# Side-chain substitutions in a nanobody against the anti-sigma F factor antagonist

A phenylalanine on a surface loop marks this site on the anti-sigma F factor antagonist from Bacillales Family X. Incertae Sedis. Around it lie acidic loop residues and helices bearing leucine and isoleucine. All structures and binding effects here are computed rather than measured, and may be mistaken.

Target: MFALETEKRDQVLIVRLSGELDHHTAPELRTALDRAIDGDGVRDIVLNLSALSFMDSSGIGVLLGRYKKVQSVGGRLVVCGLGPTVRRIFELAGLLKILTVAASEAEALDALGVA

Starting nanobody: EVQLQESGGGLVQAGGSLRLSCAASGRTDSIIFMGWFRQAPGKEREFVAEIIVVYGRTYYADSVKGRFTISRDNAKNTVYLQMNSLKPEDTAVYYCAAYAVLPIFEIYWGQGTQVTVSS

The two are predicted to dock like this:
């Protein structure tokens, strides 16, 4: 079952996903990230995928679209916690060359300069 | 580049069946996902079905689940959409899509094939 949890620390939003990110669930993530960027003073996003078991083309589309959106407001999007299946999808889709990937939430926050 | 050629569209009575084919050519070893979208007159293009090439996993829009089946042949260059129990609401131009990295992740579209379901 897909779930989306958020935690805001100053201008950084931590988003934790569980389940699968596919055509049925990707719109929920898109809406949450757009609202945060557009209206909630969020500049940087940490996207924790450690409980995400699978991702399809729509999930990739949301990630890339939100990466560009965050970048356009001077922020950064950092992804962390890739399991084997999602990492394989990232590799096949060339996302490791585009997205910043950290091993853990702690490393992602450190990369953003947040203690 | 990836080129996609759809076939198998046509006119069919409600309750009938059609099988669409999409043949991919060019740099097909770069394809990660393949699928089908459709666009009815006056509406936006909508997702129908997708197959994830390396895992063989399939996804369907709720409106077609249980009636349509996406499949891929052993050669990996052709996908099919078996459409059963067709309804007038399924009338649309059906587009094949391929998601490939060339050199970045992008979607490639076919020219479309018309499916018309008469009552």
């Amino acid at each position: 079952m897909f779930a989306l949890e958020t935690e805001k620390r100053d201008q950084v939003l931590i988003v934790r996903l569980s389940g699968e990110l596919d055509h049925h669930t990707a719109p929920e993530l898109r809406t949450a990230l757009d609202r945060a960027i557009d209206g909630d003073g969020v500049r940087d996003i940490v996207l924790n995928l450690s409980a995400l078991s699978f991702m399809d083309s729509s999930g990739i589309g949301v990630l890339l679209g939100r990466y560009k959106k965050v970048q356009s407001v001077g922020g950064r999007l950092v992804v962390c916690g890739l399991g084997p299946t999602v990492r394989r999808i990232f590799e096949l889709a060339g996302l490791l060359k585009i997205l910043t990937v950290a091993a853990s939430e702690a490393e992602a926050l450190d990369a953003l300069g947040v203690a | 580049e990836v080129q996609l050629q759809e076939s198998g569209g046509g006119l069919v009575q409600a309750g009938g069946s059609l099988r669409l084919s999409c043949a991919a050519s060019g740099r097909t070893d770069s394809i990660i996902f393949m699928g089908w979208f459709r666009q009815a007159p006056g509406k936006e293009r909508e997702f129908v079905a997708e197959i994830i090439v390396v895992y063989g996993r399939t996804y369907y829009a709720d409106s077609v689940k249980g009636r349509f089946t996406i499949s891929r042949d052993n050669a990996k260059n052709t996908v099919y959409l078996q459409m059963n129990s067709l309804k007038p609401e399924d009338t649309a131009v059906y587009y094949c899509a391929a998601y490939a990295v060339l050199p970045i992740f992008e979607i490639y579209w076919g020219q479309g094939t018309q499916v018309t379901v008469s009552s």

Numbering is sequential along each chain and follows no antibody scheme. The binder's CDR2 initially covers target Phe54, while CDR1 and CDR3 reach target Ser57, Ile60, Leu92 and Ala93. Each variant is compared with its parent, the best design so far.

## I52F and V101N

The I52F/V101N variant is predicted to gain affinity. In CDR2, Ile52 touches target Phe54 and Asp56, whereas Phe52 exchanges the aspartate for Ile89 and Leu92, plausibly better partners for a nonpolar side chain. In CDR3, Asn101 meets target Ala93 as valine does. A few neighbouring contacts lapse, and neither substitution can be credited alone. Both are carried forward.

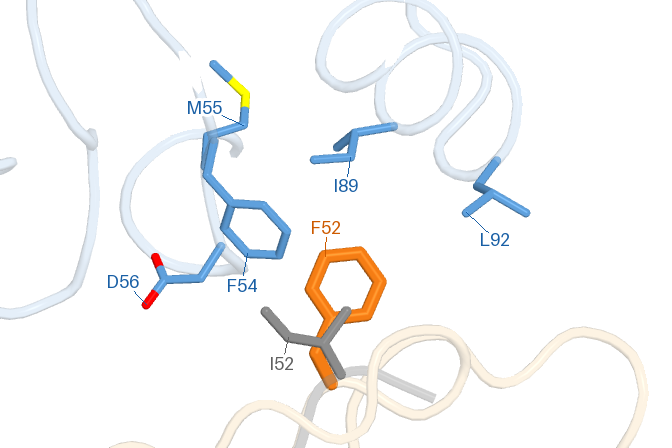
I52F near target Phe54, Ile89 and Leu92, with the old side chain gray, the new one orange and target residues blue. Here and below, any dashes link polar atoms that lie close in one sampled model; the description keeps to bonds found in a majority of the models.

## F33Y and F105R

Should F33Y and F105R be adopted, the target is expected to be held far more weakly. The parent's Phe33 (CDR1) and Phe105 (CDR3) both rest on target Ser57 and Ile60. The variant docks differently, with Tyr33 hydrogen-bonded to target Gly74 and Arg76, and Arg105 paired with target Asp44. Added polarity probably suits the original, largely nonpolar patch poorly.

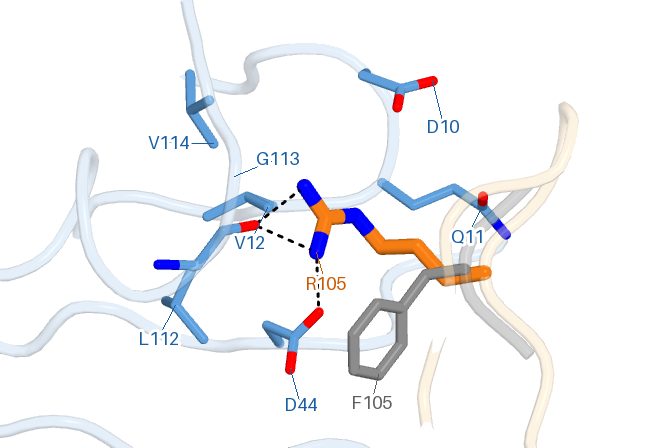
F105R, with the binders superposed, near target Gln11, Val12 and Asp44.

## F52L and R57N

Against the parent, the modelled binding of F52L/R57N is judged far worse. Leu52 retains target Phe54 but no longer reaches Ile89 or Leu92. Also in CDR2, Arg57 forms a salt bridge with target Glu20 and lies against Phe54, while the short, neutral Asn57 makes no lasting contact. Losing that charge pair is a likely contributor.

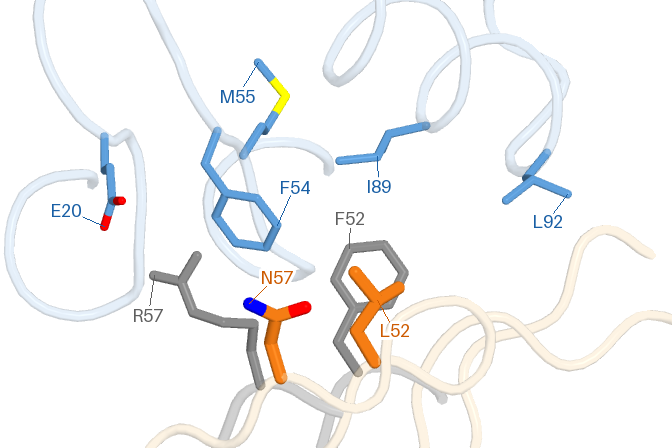
F52L and R57N beside target Glu20, Phe54 and Ile89.

## I32L and F105H

The I32L/F105H variant's predicted grip is far looser than before. In the parent, CDR1 Ile32 touches target Leu92 and Ala93, and Phe105 spans target Ser57, Ile60, Leu64 and Ala93. The variant cannot be placed reliably, so its contacts are unknown. Histidine may be too polar for this surface.

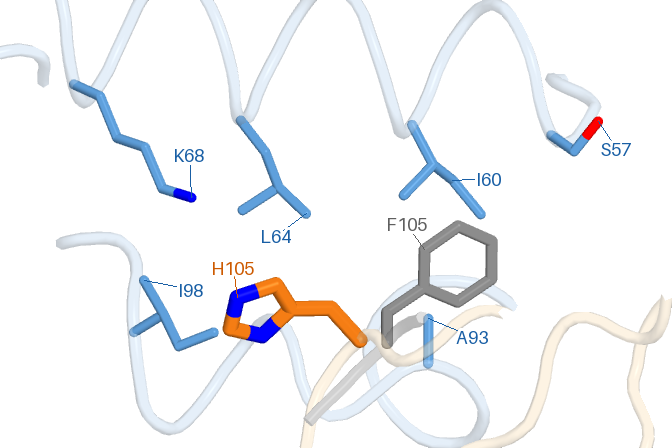
F105H near target Ile60, Leu64 and Ala93.

## F52L and N101R

Swap in F52L and N101R, and the nanobody is computed to be a much weaker binder. No dependable binding mode emerges. Leucine removes the ring that meets target Phe54, Ile89 and Leu92, and a long, charged arginine may fit badly where Asn101 adjoins target Ala93.

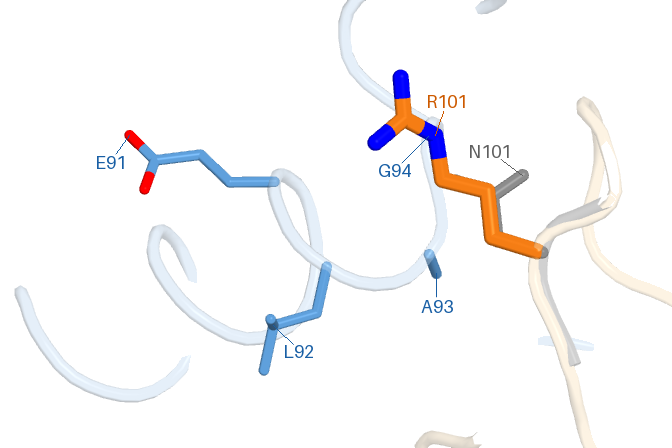
N101R near target Leu92, Ala93 and Gly94.

## V53L and Y99F

The V53L/Y99F variant is predicted to lose affinity. CDR2 position 53 makes no persistent contact in either form, and CDR3 position 99 touches target Ser57 with or without its hydroxyl. The effect may be indirect: binder Val54 leaves target Leu92 and binder Tyr55 leaves target Phe54, although binder Glu50 and Tyr59 gain contacts.

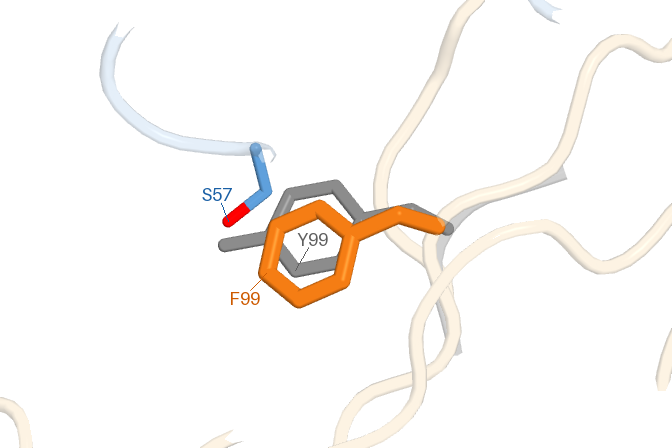
Y99F beside target Ser57.

## Y55N and F105R

With Y55N and F105R adopted, the target would be held far more weakly, according to the prediction. The pair removes the CDR2 ring lying on target Phe54 and the CDR3 ring covering target Ile60 and Leu64. The variant's orientation is uncertain, but polar replacements presumably cover these hydrophobic residues poorly.

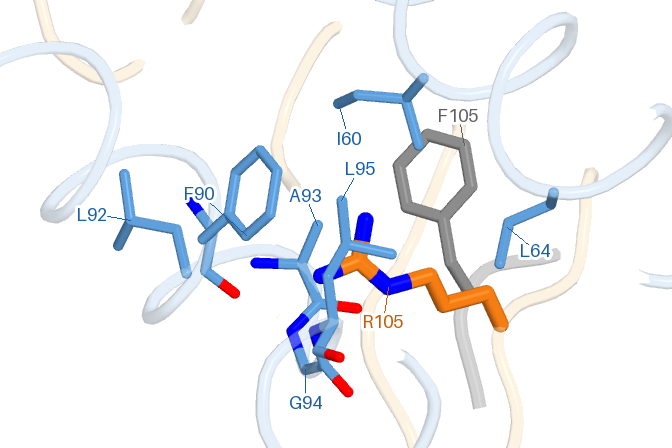
F105R, overlaid on the parent's pose, near target Ile60, Leu64 and Ala93.

## I32V and Y55F

Compared with the parent, I32V/Y55F is judged better in computed binding. Binder Tyr55 touches only target Phe54, whereas Phe55 also reaches Thr85, Arg88 and Ile89. Removing the hydroxyl may let the ring settle against that helix. The smaller Val32 keeps target Leu92 and releases Ala93. The two effects are not separated, and both substitutions enter the parent.

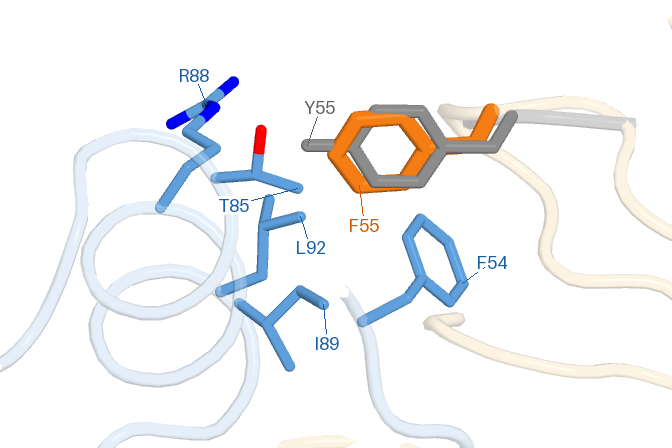
Y55F among target Phe54, Thr85, Arg88 and Ile89.

## V53L and V54A

The modelled grip of V53L/V54A is looser than before. Binder position 53 still has no stable partner, and Ala54 only grazes target Leu92, which valine packs against. Binder Phe55 also loses target Phe54 and Ile89, and binder Tyr59 loses target Asp56, suggesting that CDR2 sits less snugly.

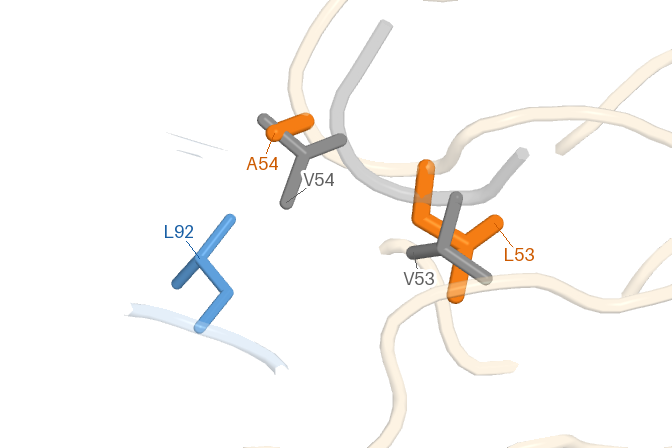
V54A and V53L near target Leu92.

## F52Y and R57W

Introducing F52Y and R57W yields a much weaker predicted binder, with no trustworthy placement on the target. Tyr52 adds a hydroxyl where the parent meets nonpolar target Phe54, Ile89 and Leu92, and Trp57 cannot form the salt bridge to target Glu20. Either could account for the decline.

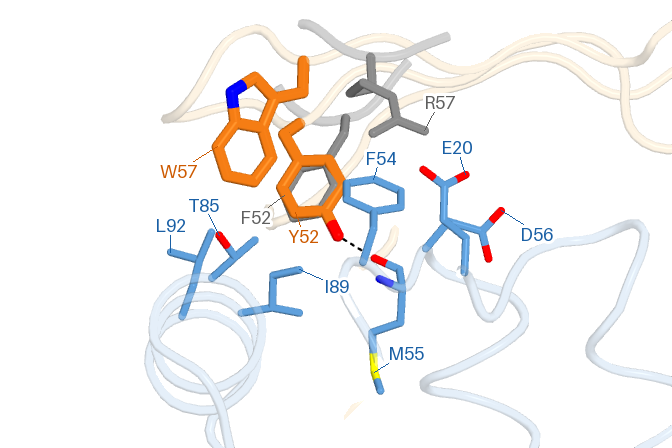
F52Y and R57W near target Glu20, Phe54 and Leu92.

## F52V and Y59G

The F52V/Y59G variant is expected to gain affinity. Val52 keeps target Phe54 but gives up Ile89 and Leu92, and Gly59 in CDR2 loses tyrosine's packing on target Asp22, Phe54 and Asp56. Binder Phe55 and Phe105 also release target Phe54 and Leu64, respectively. These losses do not explain the improvement. The variant becomes the parent.

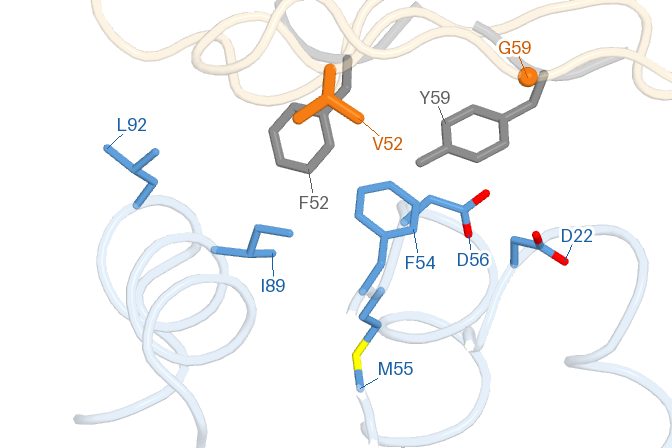
F52V and Y59G near target Asp22, Phe54 and Asp56.

## R57W and F105W

Should R57W and F105W be adopted, a far weaker hold is predicted. Trp57 lies on target Phe54 and Thr85 but forfeits the Glu20 salt bridge. Trp105 keeps target Ile60 and Ala93 and adds Leu64. The extra packing apparently fails to offset the lost charge pair or the added bulk.

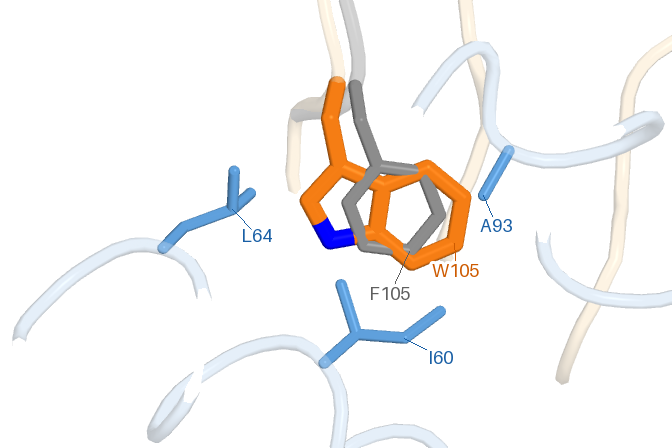
F105W beside target Ile60, Leu64 and Ala93.

## V32L and N101H

Set against the parent, V32L/N101H is judged far worse in modelled binding. Leu32 extends from target Leu92 to Ala93, and His101 from target Ala93 to Gly94. Binder Glu50 and Phe105 also gain contacts, so the contacts offer no clear explanation. Crowding around target Ala93 is one possibility.

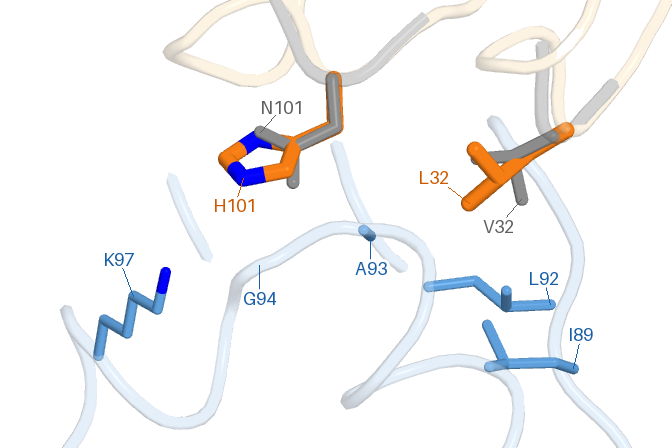
N101H and V32L near target Leu92, Ala93 and Gly94.

## R57H and N101Q

The R57H/N101Q variant's computed grip is looser than the parent's. His57 stays on target Phe54 without bridging to Glu20. Gln101 keeps target Ala93 and adds a hydrogen bond to the Gly94 backbone, while binder Glu50 gains one to target His23. These bonds seem insufficient to replace the salt bridge.

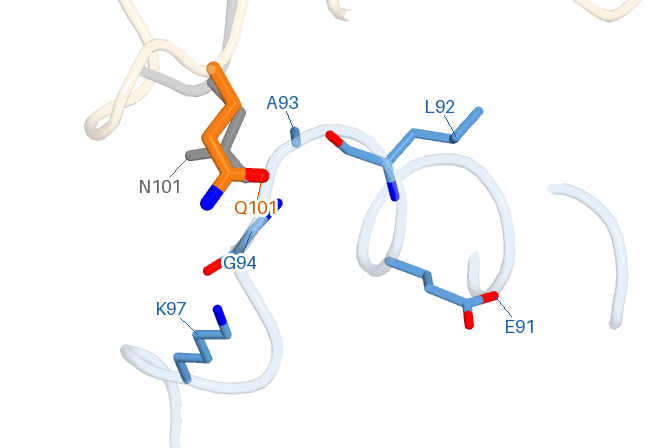
N101Q beside target Ala93 and Gly94.

## V32F and R57F

Swap in V32F and R57F, and the predicted result is a far weaker binder whose pose is unresolved. Phe32 may be too large for the space valine occupies beside target Leu92, and Phe57 offers no charge to target Glu20.

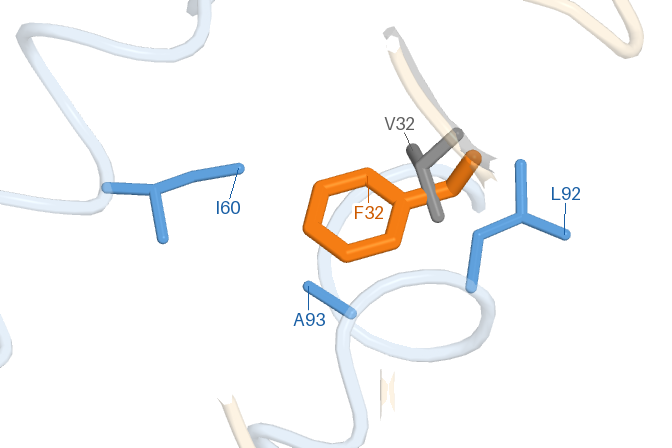
V32F near target Ile60, Leu92 and Ala93.

## V32M and F33W

The V32M/F33W variant is predicted to lose much of its affinity, and no reliable complex is obtained. In the parent, Val32 meets target Leu92 and Phe33 fits against target Asp56, Ser57 and Ile60. Enlarging both CDR1 residues may overfill this region.

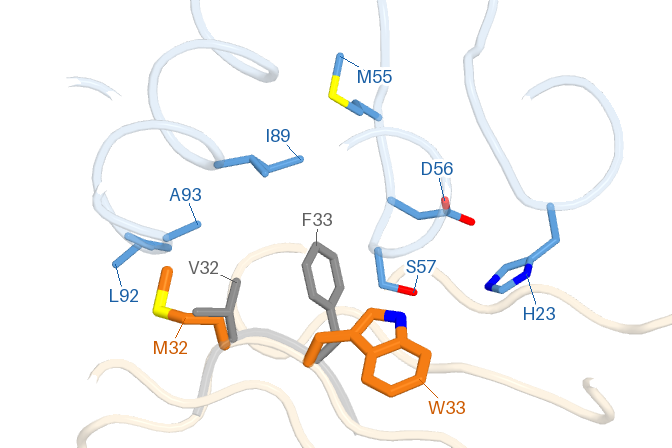
F33W and V32M, overlaid on the parent's pose, near target Asp56, Ser57 and Leu92.

## F55I and R57F

If F55I and R57F are adopted, the target is expected to be held much more weakly. Ile55 retains target Ile89 but lacks the ring's reach to Thr85 and Arg88. Phe57 keeps target Phe54 and loses Glu20. Both losses plausibly matter, even though binder Phe105 regains target Leu64.

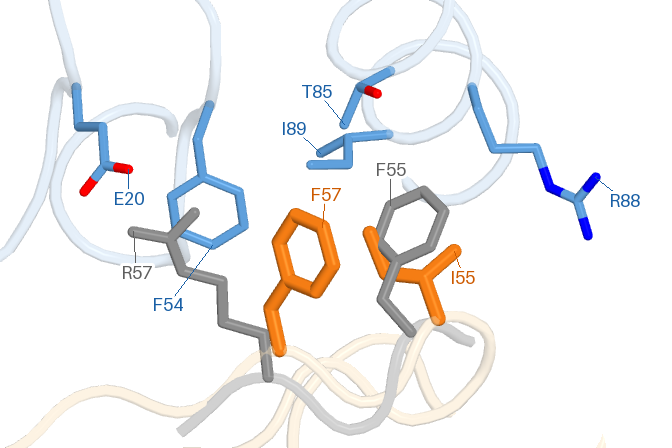
F55I and R57F near target Glu20, Phe54, Arg88 and Ile89.

## V54P and N101E

Relative to the parent, the predicted binding of V54P/N101E is judged far worse. Pro54 still touches target Leu92, and Glu101 keeps target Ala93 while adding a salt bridge to Lys97. The contacts leave the result unexplained, though proline may strain CDR2, or glutamate may be costly to desolvate.

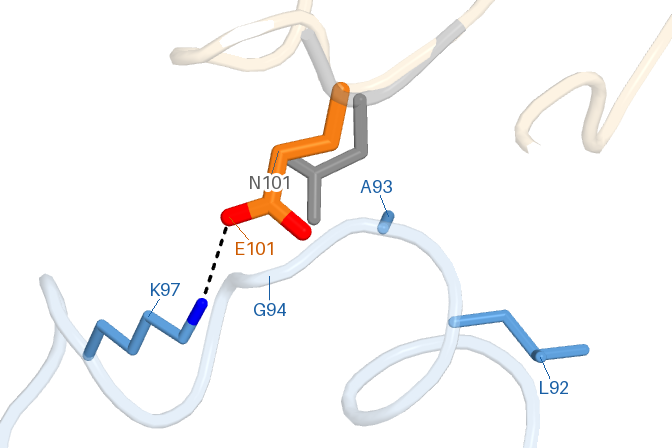
N101E near target Ala93 and Lys97.

## V54L and Y99H

The modelled grip of V54L/Y99H is looser than before. Leu54 keeps target Leu92 and reaches Arg88, which binder Phe55 now loses, suggesting that the neighbours compete for space. His99 touches target Ser57 as tyrosine does, and binder Phe105 regains target Leu64. The parent is retained.

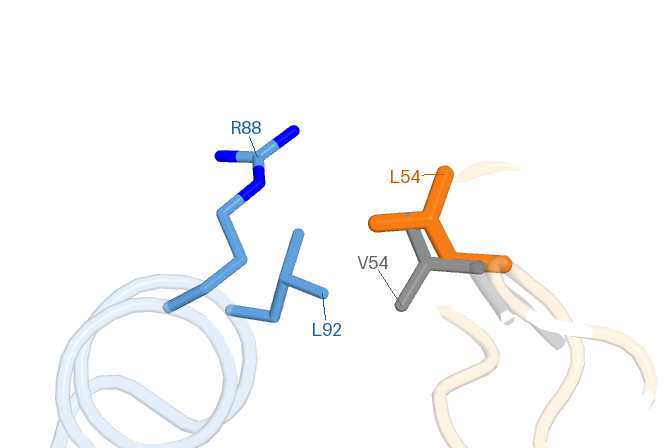
V54L beside target Arg88 and Leu92.

## Final design: I32V, I52V, Y55F, Y59G and V101N

The best design overall is the F52V/Y59G variant, which inherits V101N, I32V and Y55F. Its predicted binding is far better than that of the starting nanobody, and its interface is modelled with confidence.

Final nanobody: EVQLQESGGGLVQAGGSLRLSCAASGRTDSIVFMGWFRQAPGKEREFVAEIVVVFGRTGYADSVKGRFTISRDNAKNTVYLQMNSLKPEDTAVYYCAAYANLPIFEIYWGQGTQVTVSS

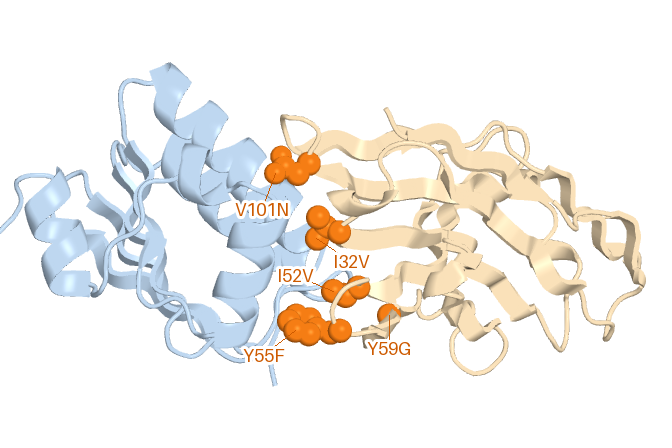
The final complex, with the target pale blue, the binder pale orange and side chains that differ from the start as orange spheres.

## What the predictions favor

The predictions favor hydrophobic packing bordered by specific polar contacts. Because substitutions come in pairs, each positional preference is an inference.

Binder Arg57 both pairs with target Glu20 and packs against Phe54, and every variant replacing it fares worse. Phenylalanine is favored at binder positions 33 and 105, around target Ile60, and at 55, against target Thr85, Arg88 and Ile89. Compact binder residues suit the spaces between: valine at 32 and 54 beside target Leu92, valine at 52 on target Phe54 when paired with Gly59, and asparagine at 101 beside target Ala93. Binder Glu50 and Tyr99 engage target Ser57, while framework Phe47 and Tyr60 meet target His23 and His24.

The predictions disfavor polar residues at binder position 105, larger side chains at 32, 33 or 101, leucine at 53, and replacement of Val54 or Tyr99. Added contacts alone are a poor guide here: modelled binding is best when the salt bridge and the phenylalanines are kept and their neighbours stay small.